# Design review: a nanobody against MabA

## The starting design

The target is the bacterial 3-oxoacyl-[acyl-carrier-protein] reductase MabA, an enzyme of fatty acid synthesis.

Target sequence: MNAAGWDRTDQFLNATPEFAEKVVAINYLGPVHMCSAFLPGMIEAGGGRVVNLASDAGRVGSAGETIYAGAKGGVIALTKSLAREMARHQITVNCVCPGPTDTPLFAAQPEKLKEALVKAIPFRRLARPEEVAAPVLFFASDAASFITGQVISVSGGLTMAG

Starting nanobody (VHH): DVQLVESGGGLVQAGGSLRLSCAASGFTVGDSLMYWGRQAPGKGREWVSGIIPNSDGTAYASSVKGRFTISRDNAKNTLYLQMNNLKPEDTALYYCVKNPGNIILVRRGGDIFGYWGQGTQVTVSS

This is the structural model for those sequences.
């Protein structure tokens, strides 16, 4: 499975059961399986850090990505529940939700879509890749030792959720 | 089947340079969180440098920042580590590592879980 997740934009009513199952398996059960496989070793080591990569779609919804948004919402909830369970083991569990980022995939989108998206971002620009990486690395570091169960959007203000 | 094959190691004098390569199969390097780890003689494995999927976002351990550069070539499905100004303390077995998903798991001591290759030896003489 790839680390970015998997989705295809379409209306909800066009989704097949097979598509829905694949989206959930890749985007939600993938992180569940990784946590199940590796948390015992982190507990034995006396602590650690878990950083989930979700999506703003899971925080605020996204038309055309309804099933994907549900799966990523599940990752956000998983983050919070695991954070409570893992606290006694000195393991933090946090989540980063990237917004629109200056990447080749984004550059390939229609110009009208790109212009509309940038206009909607309060900072009026896309994130640079290093700006998305920085919060991930912060949550993975010892500097974040007292931060757990938290969800942060890296979106230039496009997404504001409490 | 995930396979990671490191190469490019060798013996080099302090101040020298080496470029490590990691040929990957069974997955797409550009779609994965990839990193280099190393293990010095008698020590645990440590994270060296990482690159996030679908972007140029990179990060480095403080001990190598400014000297090492991680990169990838998606057409060749290959990860690279350019190592400049090598020091004797850089002597280690260097591993290419694939992160197992949309999640980062770090245990106490800085060791990051993932699929590790067999490694390539770098020896820096003083």
């Amino acid at each position: 499975m790839n680390a970015a997740g998997w989705d295809r934009t379409d209306q909800f009513l066009n989704a097949t059961p097979e598509f829905a199952e694949k989206v959930v398996a890749i985007n939600y059960l993938g992180p569940v399986h990784m946590c199940s496989a590796f948390l015992p070793g982190m507990i034995e080591a006396g602590g650690g850090r878990v950083v989930n990569l979700a999506s703003d779609a899971g925080r605020v919804g996204s038309a055309g990505e309804t099933i994907y948004a549900g799966a990523k919402g599940g990752v956000i909830a998983l983050t919070k529940s695991l954070a409570r369970e893992m606290a006694r083991h000195q393991i933090t569990v946090n989540c980063v939700c990237p917004g629109p980022t200056d990447t080749p995939l984004f550059a390939a989108q229609p110009e009208k879509l790109k212009e509309a998206l940038v206009k909607a971002i309060p900072f009026r620009r896309l994130a640079r890749p290093e700006e998305v990486a920085a919060p991930v690395l912060f949550f993975a570091s010892d500097a974040a030792s007292f931060i757990t169960g938290q969800v942060i959007s890296v979106s230039g203000g496009l997404t504001m959720a409490g | 089947d995930v396979q990671l094959v490191e190469s490019g190691g060798g013996l080099v004098q302090a101040g020298g340079s080496l470029r490590l390569s990691c040929a990957a199969s069974g997955f797409t390097v550009g779609d994965s969180l990839m990193y280099w780890g190393r293990q010095a003689p008698g020590k645990g494995r440590e994270w060296v440098s990482g690159i996030i999927p679908n972007s140029d976002g990179t990060a480095y351990a403080s001990s190598v920042k400014g000297r090492f550069t991680i990169s990838r070539d998606n057409a060749k499905n290959t990860l690279y580590l350019q190592m400049n100004n090598l020091k004797p303390e850089d002597t280690a077995l260097y591993y290419c590592v694939k992160n197992p998903g949309n999640i980062i798991l770090v245990r106490r001591g800085g060791d990051i879980f993932g699929y590790w290759g067999q490694g390539t030896q770098v020896t820096v003489s003083s």

The starting design has no reliable placement on the target and serves as the first baseline. Residues are numbered sequentially along each chain, without an antibody numbering scheme. All structures and binding effects here are computed and would need experiments to confirm them.

## The three CDR loops

R108P, in CDR3, is predicted to be neutral. Arg108 has no defined position against the target, whereas Pro108 rests against target Ala45 and Gly47. The contact brings no evident gain, and the baseline stays.

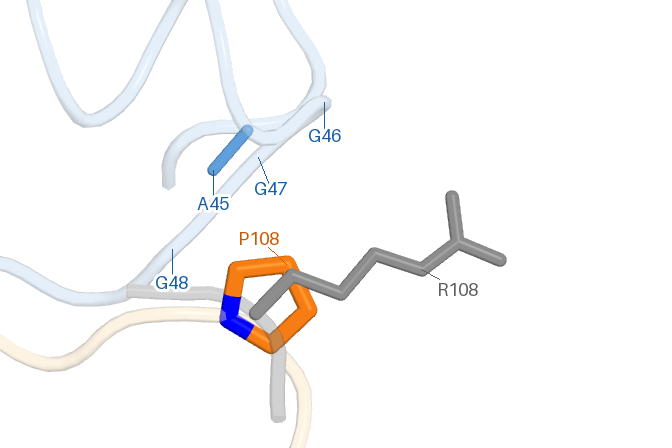
R108P near target Ala45 and Gly47, with the old side chain gray, the new one orange and target residues blue. The close-ups each come from a single predicted structure, whose polar contacts are dashed; only those that persist from model to model count as bonds in the text.

S55R and G57D in CDR2, together with L105I in CDR3, underperform in silico. Neither this variant nor the baseline docks convincingly, so contacts cannot explain the difference. All three are dropped.

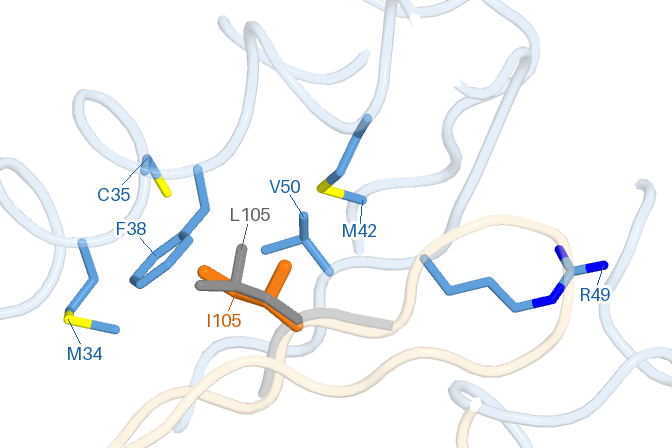
L105I near target Met34, Cys35, Phe38, Met42 and Val50.

D31P, in CDR1, is predicted to strengthen binding. The nanobody now settles into a pose, with Pro31 grazing target Asn2 through Gly5. So light a contact suggests an indirect benefit, perhaps from stiffening the loop or removing a charge. This variant becomes the baseline.

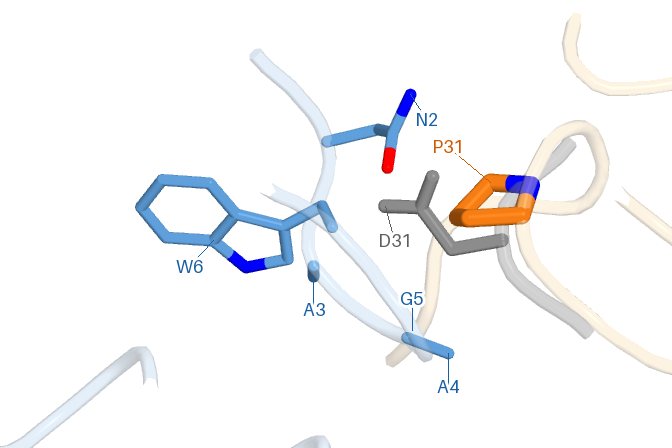
D31P beside target Asn2 through Trp6, with the old binder laid onto the new pose.

With T28F in CDR1 and I52M in CDR2, the nanobody is expected to be a weaker binder. In the baseline, Thr28 brushes target Asn2, and Ile52 sits against target Val132, Ala133 and Val136. The variant loses its defined pose. Flexible methionine may fit that hydrophobic patch poorly, or phenylalanine may disturb CDR1; neither is kept.

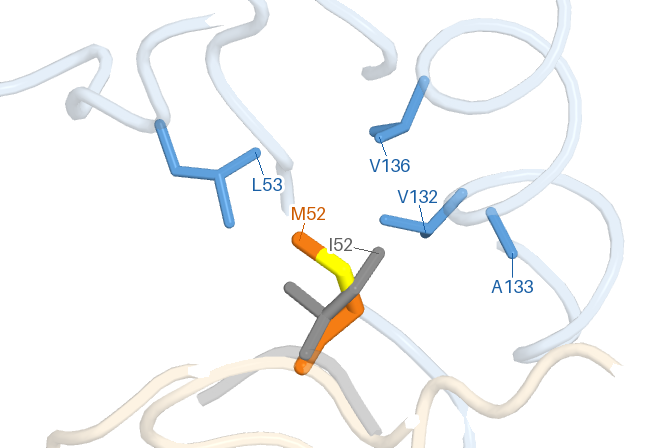
I52M near target Leu53, Val132, Ala133 and Val136, with the variant laid onto the earlier pose.

Combining D56S and T58V in CDR2 with R108P is predicted to be beneficial. Ser56, like the aspartate before it, only skims the target around Thr103 and Pro129, but Val58 turns a glancing contact with target Pro129 into nonpolar packing. Pro108 lies against target Ala45 and Gly47, giving up Arg108's hydrogen bonds to the backbone of Gly46 and Gly47. Binder Arg107 also leaves target Met42 and Ala45. The gain cannot be assigned to one substitution, and all three enter the baseline.

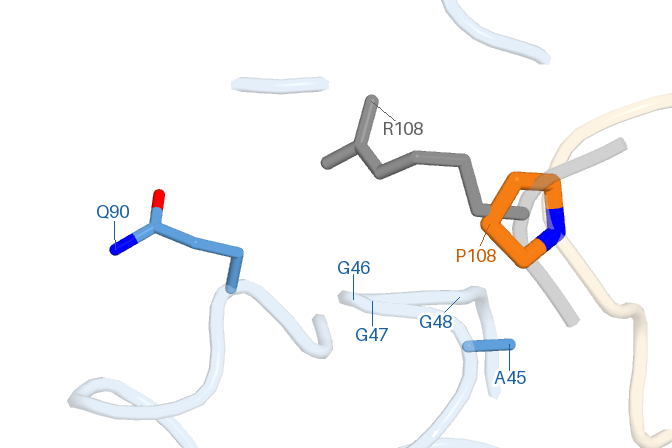
R108P beside target Ala45 through Gly48 and Gln90.

## CDR3 along the target strand, and neighboring CDR2

For I103N in CDR3, the predicted effect is positive. Ile103 lies among target Pro31, Met34, Val50 and Asn52. Asn103 keeps all but the Val50 contact and adds hydrogen bonds to the Pro31 backbone and to Asn52. Its amide probably satisfies polar groups that isoleucine can only cover. Binder Asn99 also reaches target Met34, while binder Asn102 loses a backbone bond to target Leu53 and binder Leu105 leaves target Phe38. I103N is carried forward.

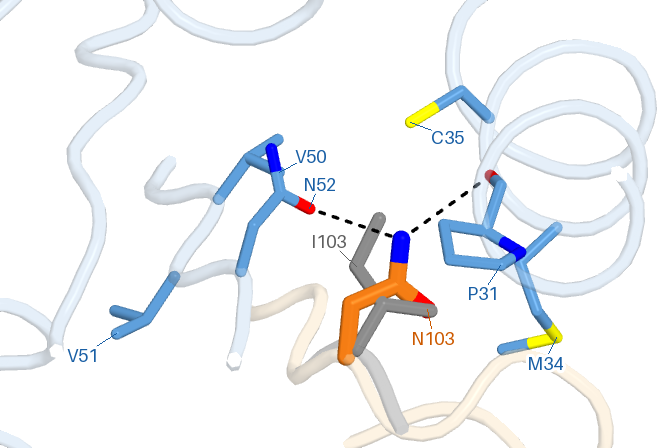
I103N among target Pro31, Met34, Val50 and Asn52.

The CDR2 pair P53W and V58S is predicted to weaken binding. Trp53 exchanges proline's contacts with target Ala4 and Leu53 for one with Trp6. Ser58 loses both the packing and the backbone hydrogen bond that Val58 makes with target Pro129, and binder Ala59 comes away from target Leu137. CDR2 appears less well seated, so the baseline stands.

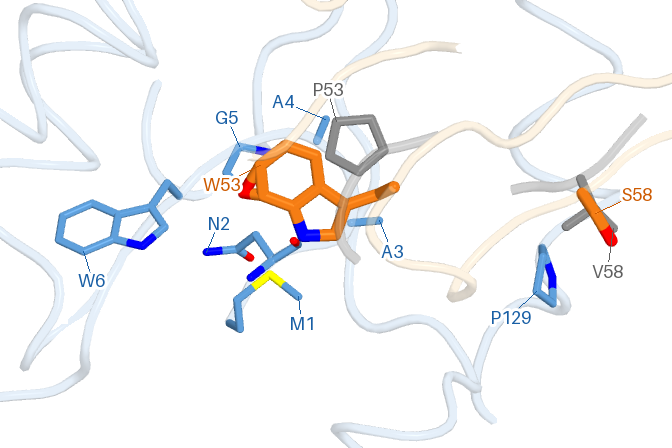
P53W and V58S with target Met1 through Trp6 and Pro129.

S56N in CDR2 with P100L in CDR3 is predicted to be strongly deleterious. In the baseline, Ser56 hydrogen bonds to the backbone of target Ala3 and Pro100 leans on target Met34; the variant has no dependable pose. Losing proline's rigidity or lengthening residue 56 could be responsible. Both are discarded.

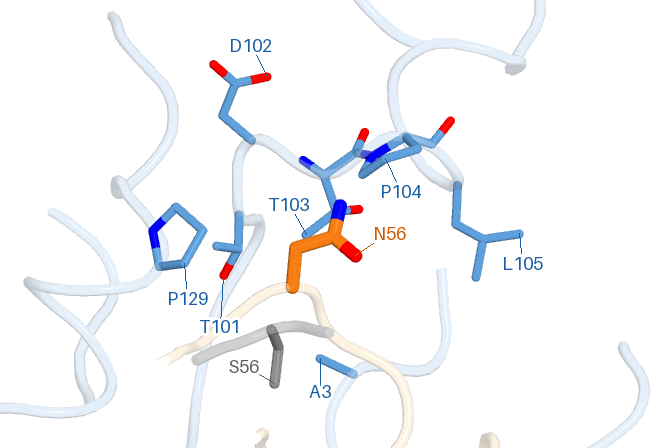
S56N near target Ala3, Thr101 through Leu105 and Pro129, with the variant laid onto the earlier pose.

I104L, in CDR3, underperforms by a wide margin in silico. Either residue makes a backbone hydrogen bond with Val51 in a target strand, so local contacts do not explain the drop. Elsewhere, binder Val58 loses its packing with target Pro129 and binder Asn99 leaves target Met34. Beta-branched isoleucine may hold the extended backbone better than leucine, and it stays.

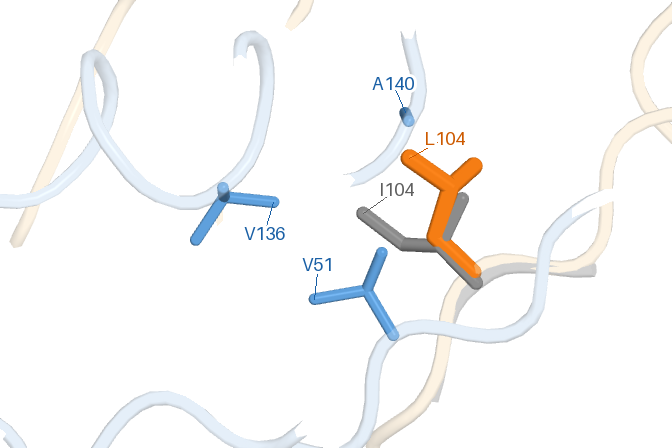
I104L beside target Val51, Val136 and Ala140.

The N103V variant is expected to be a much weaker binder. Valine still touches target Pro31 and Asn52, but its side chain cannot hydrogen bond to them, and it loses Met34. Since isoleucine also trails asparagine here, the site most likely needs a polar partner. Asn103 is retained.

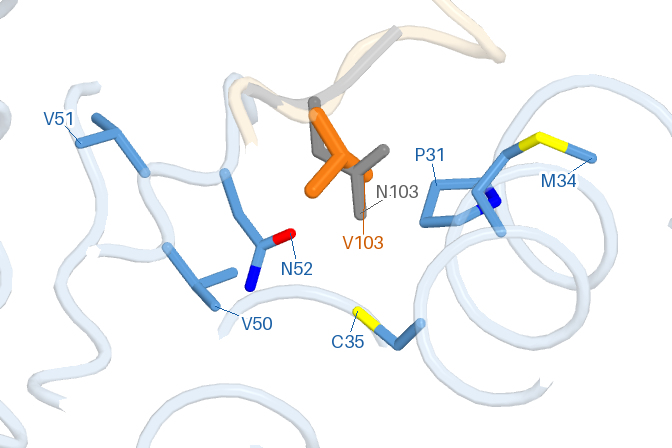
N103V among target Pro31, Met34, Val50 and Asn52.

## The helical faces and the edges of the interface

S32Y in CDR1 and I52F in CDR2 together outperform the baseline in silico. Ser32 has no persistent contact, and Tyr32 only grazes target Ile26. Phe52 keeps isoleucine's contacts with target Leu53 and Val136 and extends to Val132 and Ala133. Binder Ile104 also gains target Val136, and binder Tyr115 gains target Phe38. Fuller coverage of the hydrophobic patch by the ring is a plausible cause, though it is not tested alone. Both substitutions are adopted.

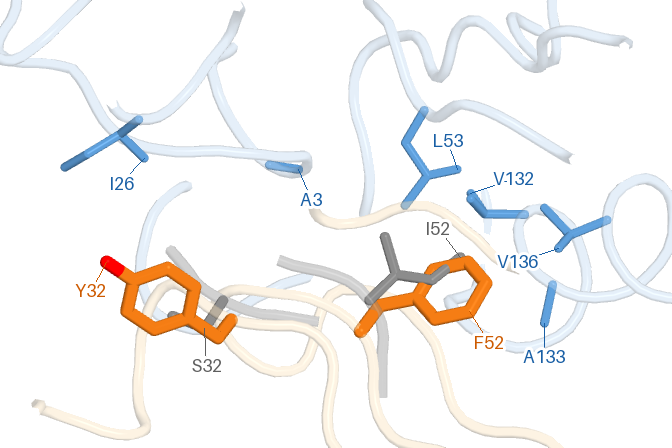
I52F and S32Y with target Ala3, Ile26, Leu53, Val132, Ala133 and Val136.

L105F, in CDR3, leaves predicted binding essentially unchanged. Phenylalanine adds target Phe38 to leucine's contacts with Met34, Cys35, Met42 and Val50. However, binder Ile104 loses target Val136 and binder Asn54 loses its hydrogen bond to the target Gly5 backbone, which may offset the gain. The baseline keeps Leu105.

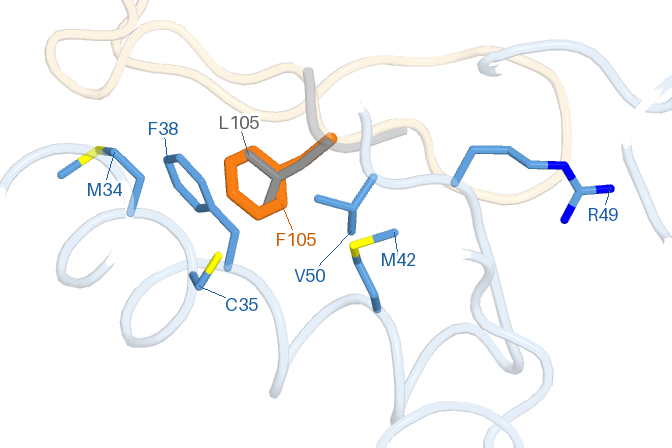
L105F among target Met34, Cys35, Phe38, Met42 and Val50.

The predicted effect of N102S, in CDR3, is negative. Asn102 only brushes target Ala4, Gly5 and Leu53, while Ser102 makes a backbone hydrogen bond with Leu53. These contacts do not account for the loss; asparagine may help shape the loop. It remains in place.

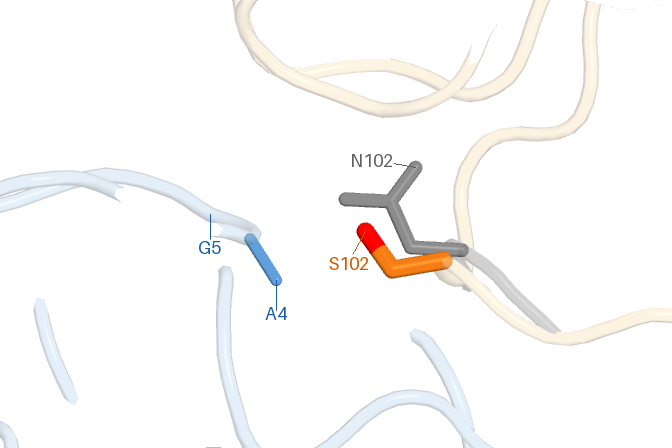
N102S near target Ala4 and Gly5.

S56D, restoring the original CDR2 residue, is predicted to be neutral. Serine's packing and hydrogen bond with target Ala3 give way to aspartate lying against target Pro104, while binder Val106 gains contact with target Arg49 and Ala140. The two arrangements seem comparable, and Ser56 stays.

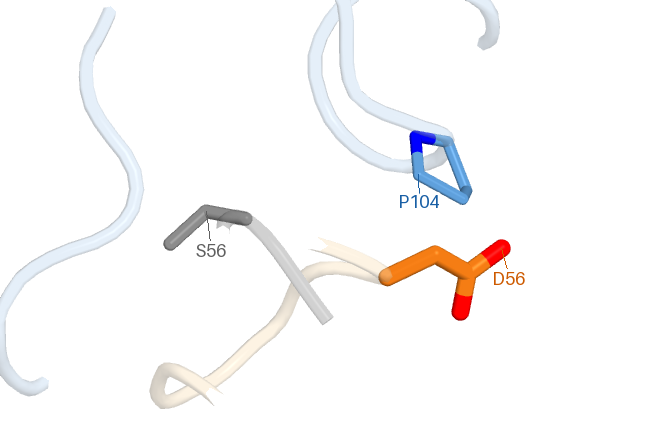
S56D beside target Pro104, with the old binder laid onto the new pose.

P108H performs about as well as the baseline in silico. Histidine keeps the contact with target Gly47 and adds a backbone hydrogen bond to it, which proline cannot donate. This edge of the interface appears tolerant, and the baseline is unchanged.

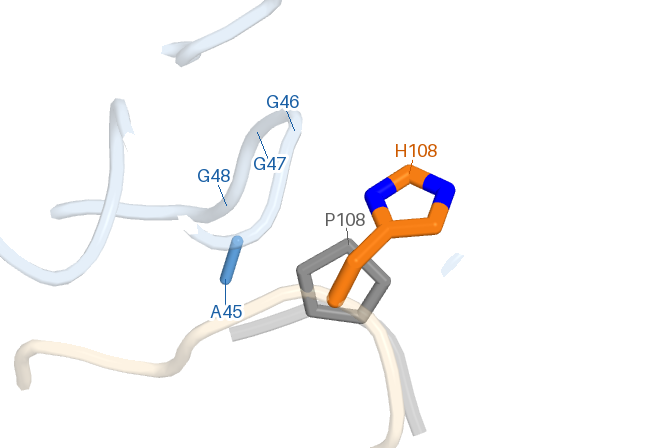
P108H beside target Ala45 through Gly48.

Y32L in CDR1 with F113D in CDR3 is predicted to strengthen binding. Leu32 gives up tyrosine's faint contact with target Ile26. Asp113 touches only target Phe38, whereas Phe113 also covers Gly41 and Met42, and binder Arg107 shifts from target Ala45 to Gly41. A smaller contact area does not explain the improvement, which could come from either substitution. Both join the baseline.

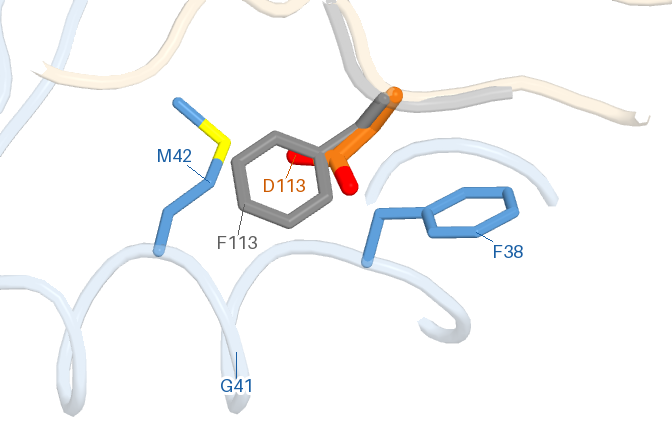
F113D beside target Phe38, Gly41 and Met42.

S56W in CDR2, with I104Y and L105Y in CDR3, is predicted to weaken binding sharply. The baseline has Ser56 against target Ala3, Ile104 against target Val51 and Val136, and Leu105 in the pocket around target Met34 and Val50. The variant cannot be placed with any certainty. The large rings may crowd these sites, and tyrosine may bury an unpaired hydroxyl. None is kept.

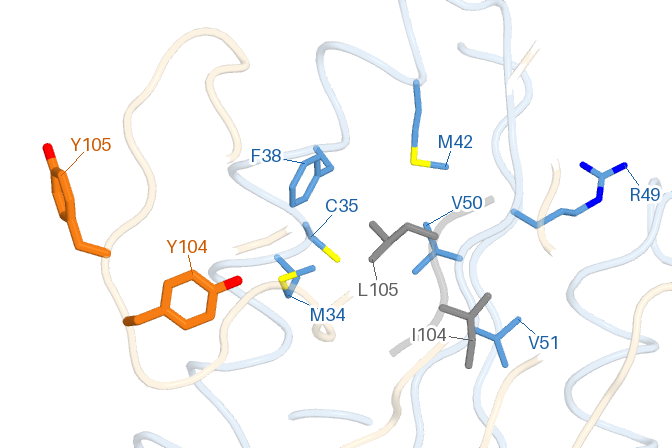
L105Y and I104Y near target Met34, Phe38, Met42, Val50 and Val51, with the variant laid onto the earlier pose.

## The final design

The best design is the baseline established by Y32L and F113D. Relative to the start, it carries D31P, S32L, I52F, D56S, T58V, I103N, R108P and F113D. It has a confidently modelled interface and is expected to be a far stronger binder.

Final sequence: DVQLVESGGGLVQAGGSLRLSCAASGFTVGPLLMYWGRQAPGKGREWVSGIFPNSSGVAYASSVKGRFTISRDNAKNTLYLQMNNLKPEDTALYYCVKNPGNNILVRPGGDIDGYWGQGTQVTVSS

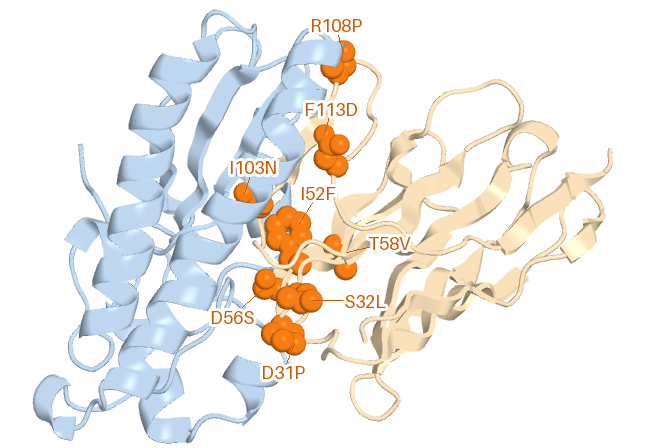
The final complex, with the target pale blue, the binder pale orange and side chains that differ from the start as orange spheres.

## What MabA wants from a binder

The predictions favor a CDR3 that runs along the target strand, with binder Ile104 and Val106 making backbone hydrogen bonds to target Val51 and Arg49. Position 103 does best with an amide that reaches the target Pro31 backbone and Asn52. Position 104 prefers isoleucine, and position 105 accepts leucine or phenylalanine in the pocket formed by target Met34, Cys35, Met42 and Val50. Binder Asn99, Pro100, Asp113 and Tyr115 cover the adjoining Met34 and Phe38 surface of the target.

Beyond CDR3, the modelled interface uses a hydrophobic ring at binder position 52 against target Leu53, Ala133 and Val136, while binder Trp47 and Ala59 meet target Leu137. Binder Pro53, Asn54 and Ser56 hold the target's N-terminal loop. Proline is favored at binder position 31, whereas 108 is permissive and 56 takes serine or aspartate.

The predictions argue against isoleucine or valine at 103, leucine at 104 and serine at 102. Bulky aromatics at 53, 56 and 104, tyrosine at 105 and leucine at 100 are also suspect, although they appear only in combinations. Extra contacts alone are an unreliable guide to predicted binding on this target.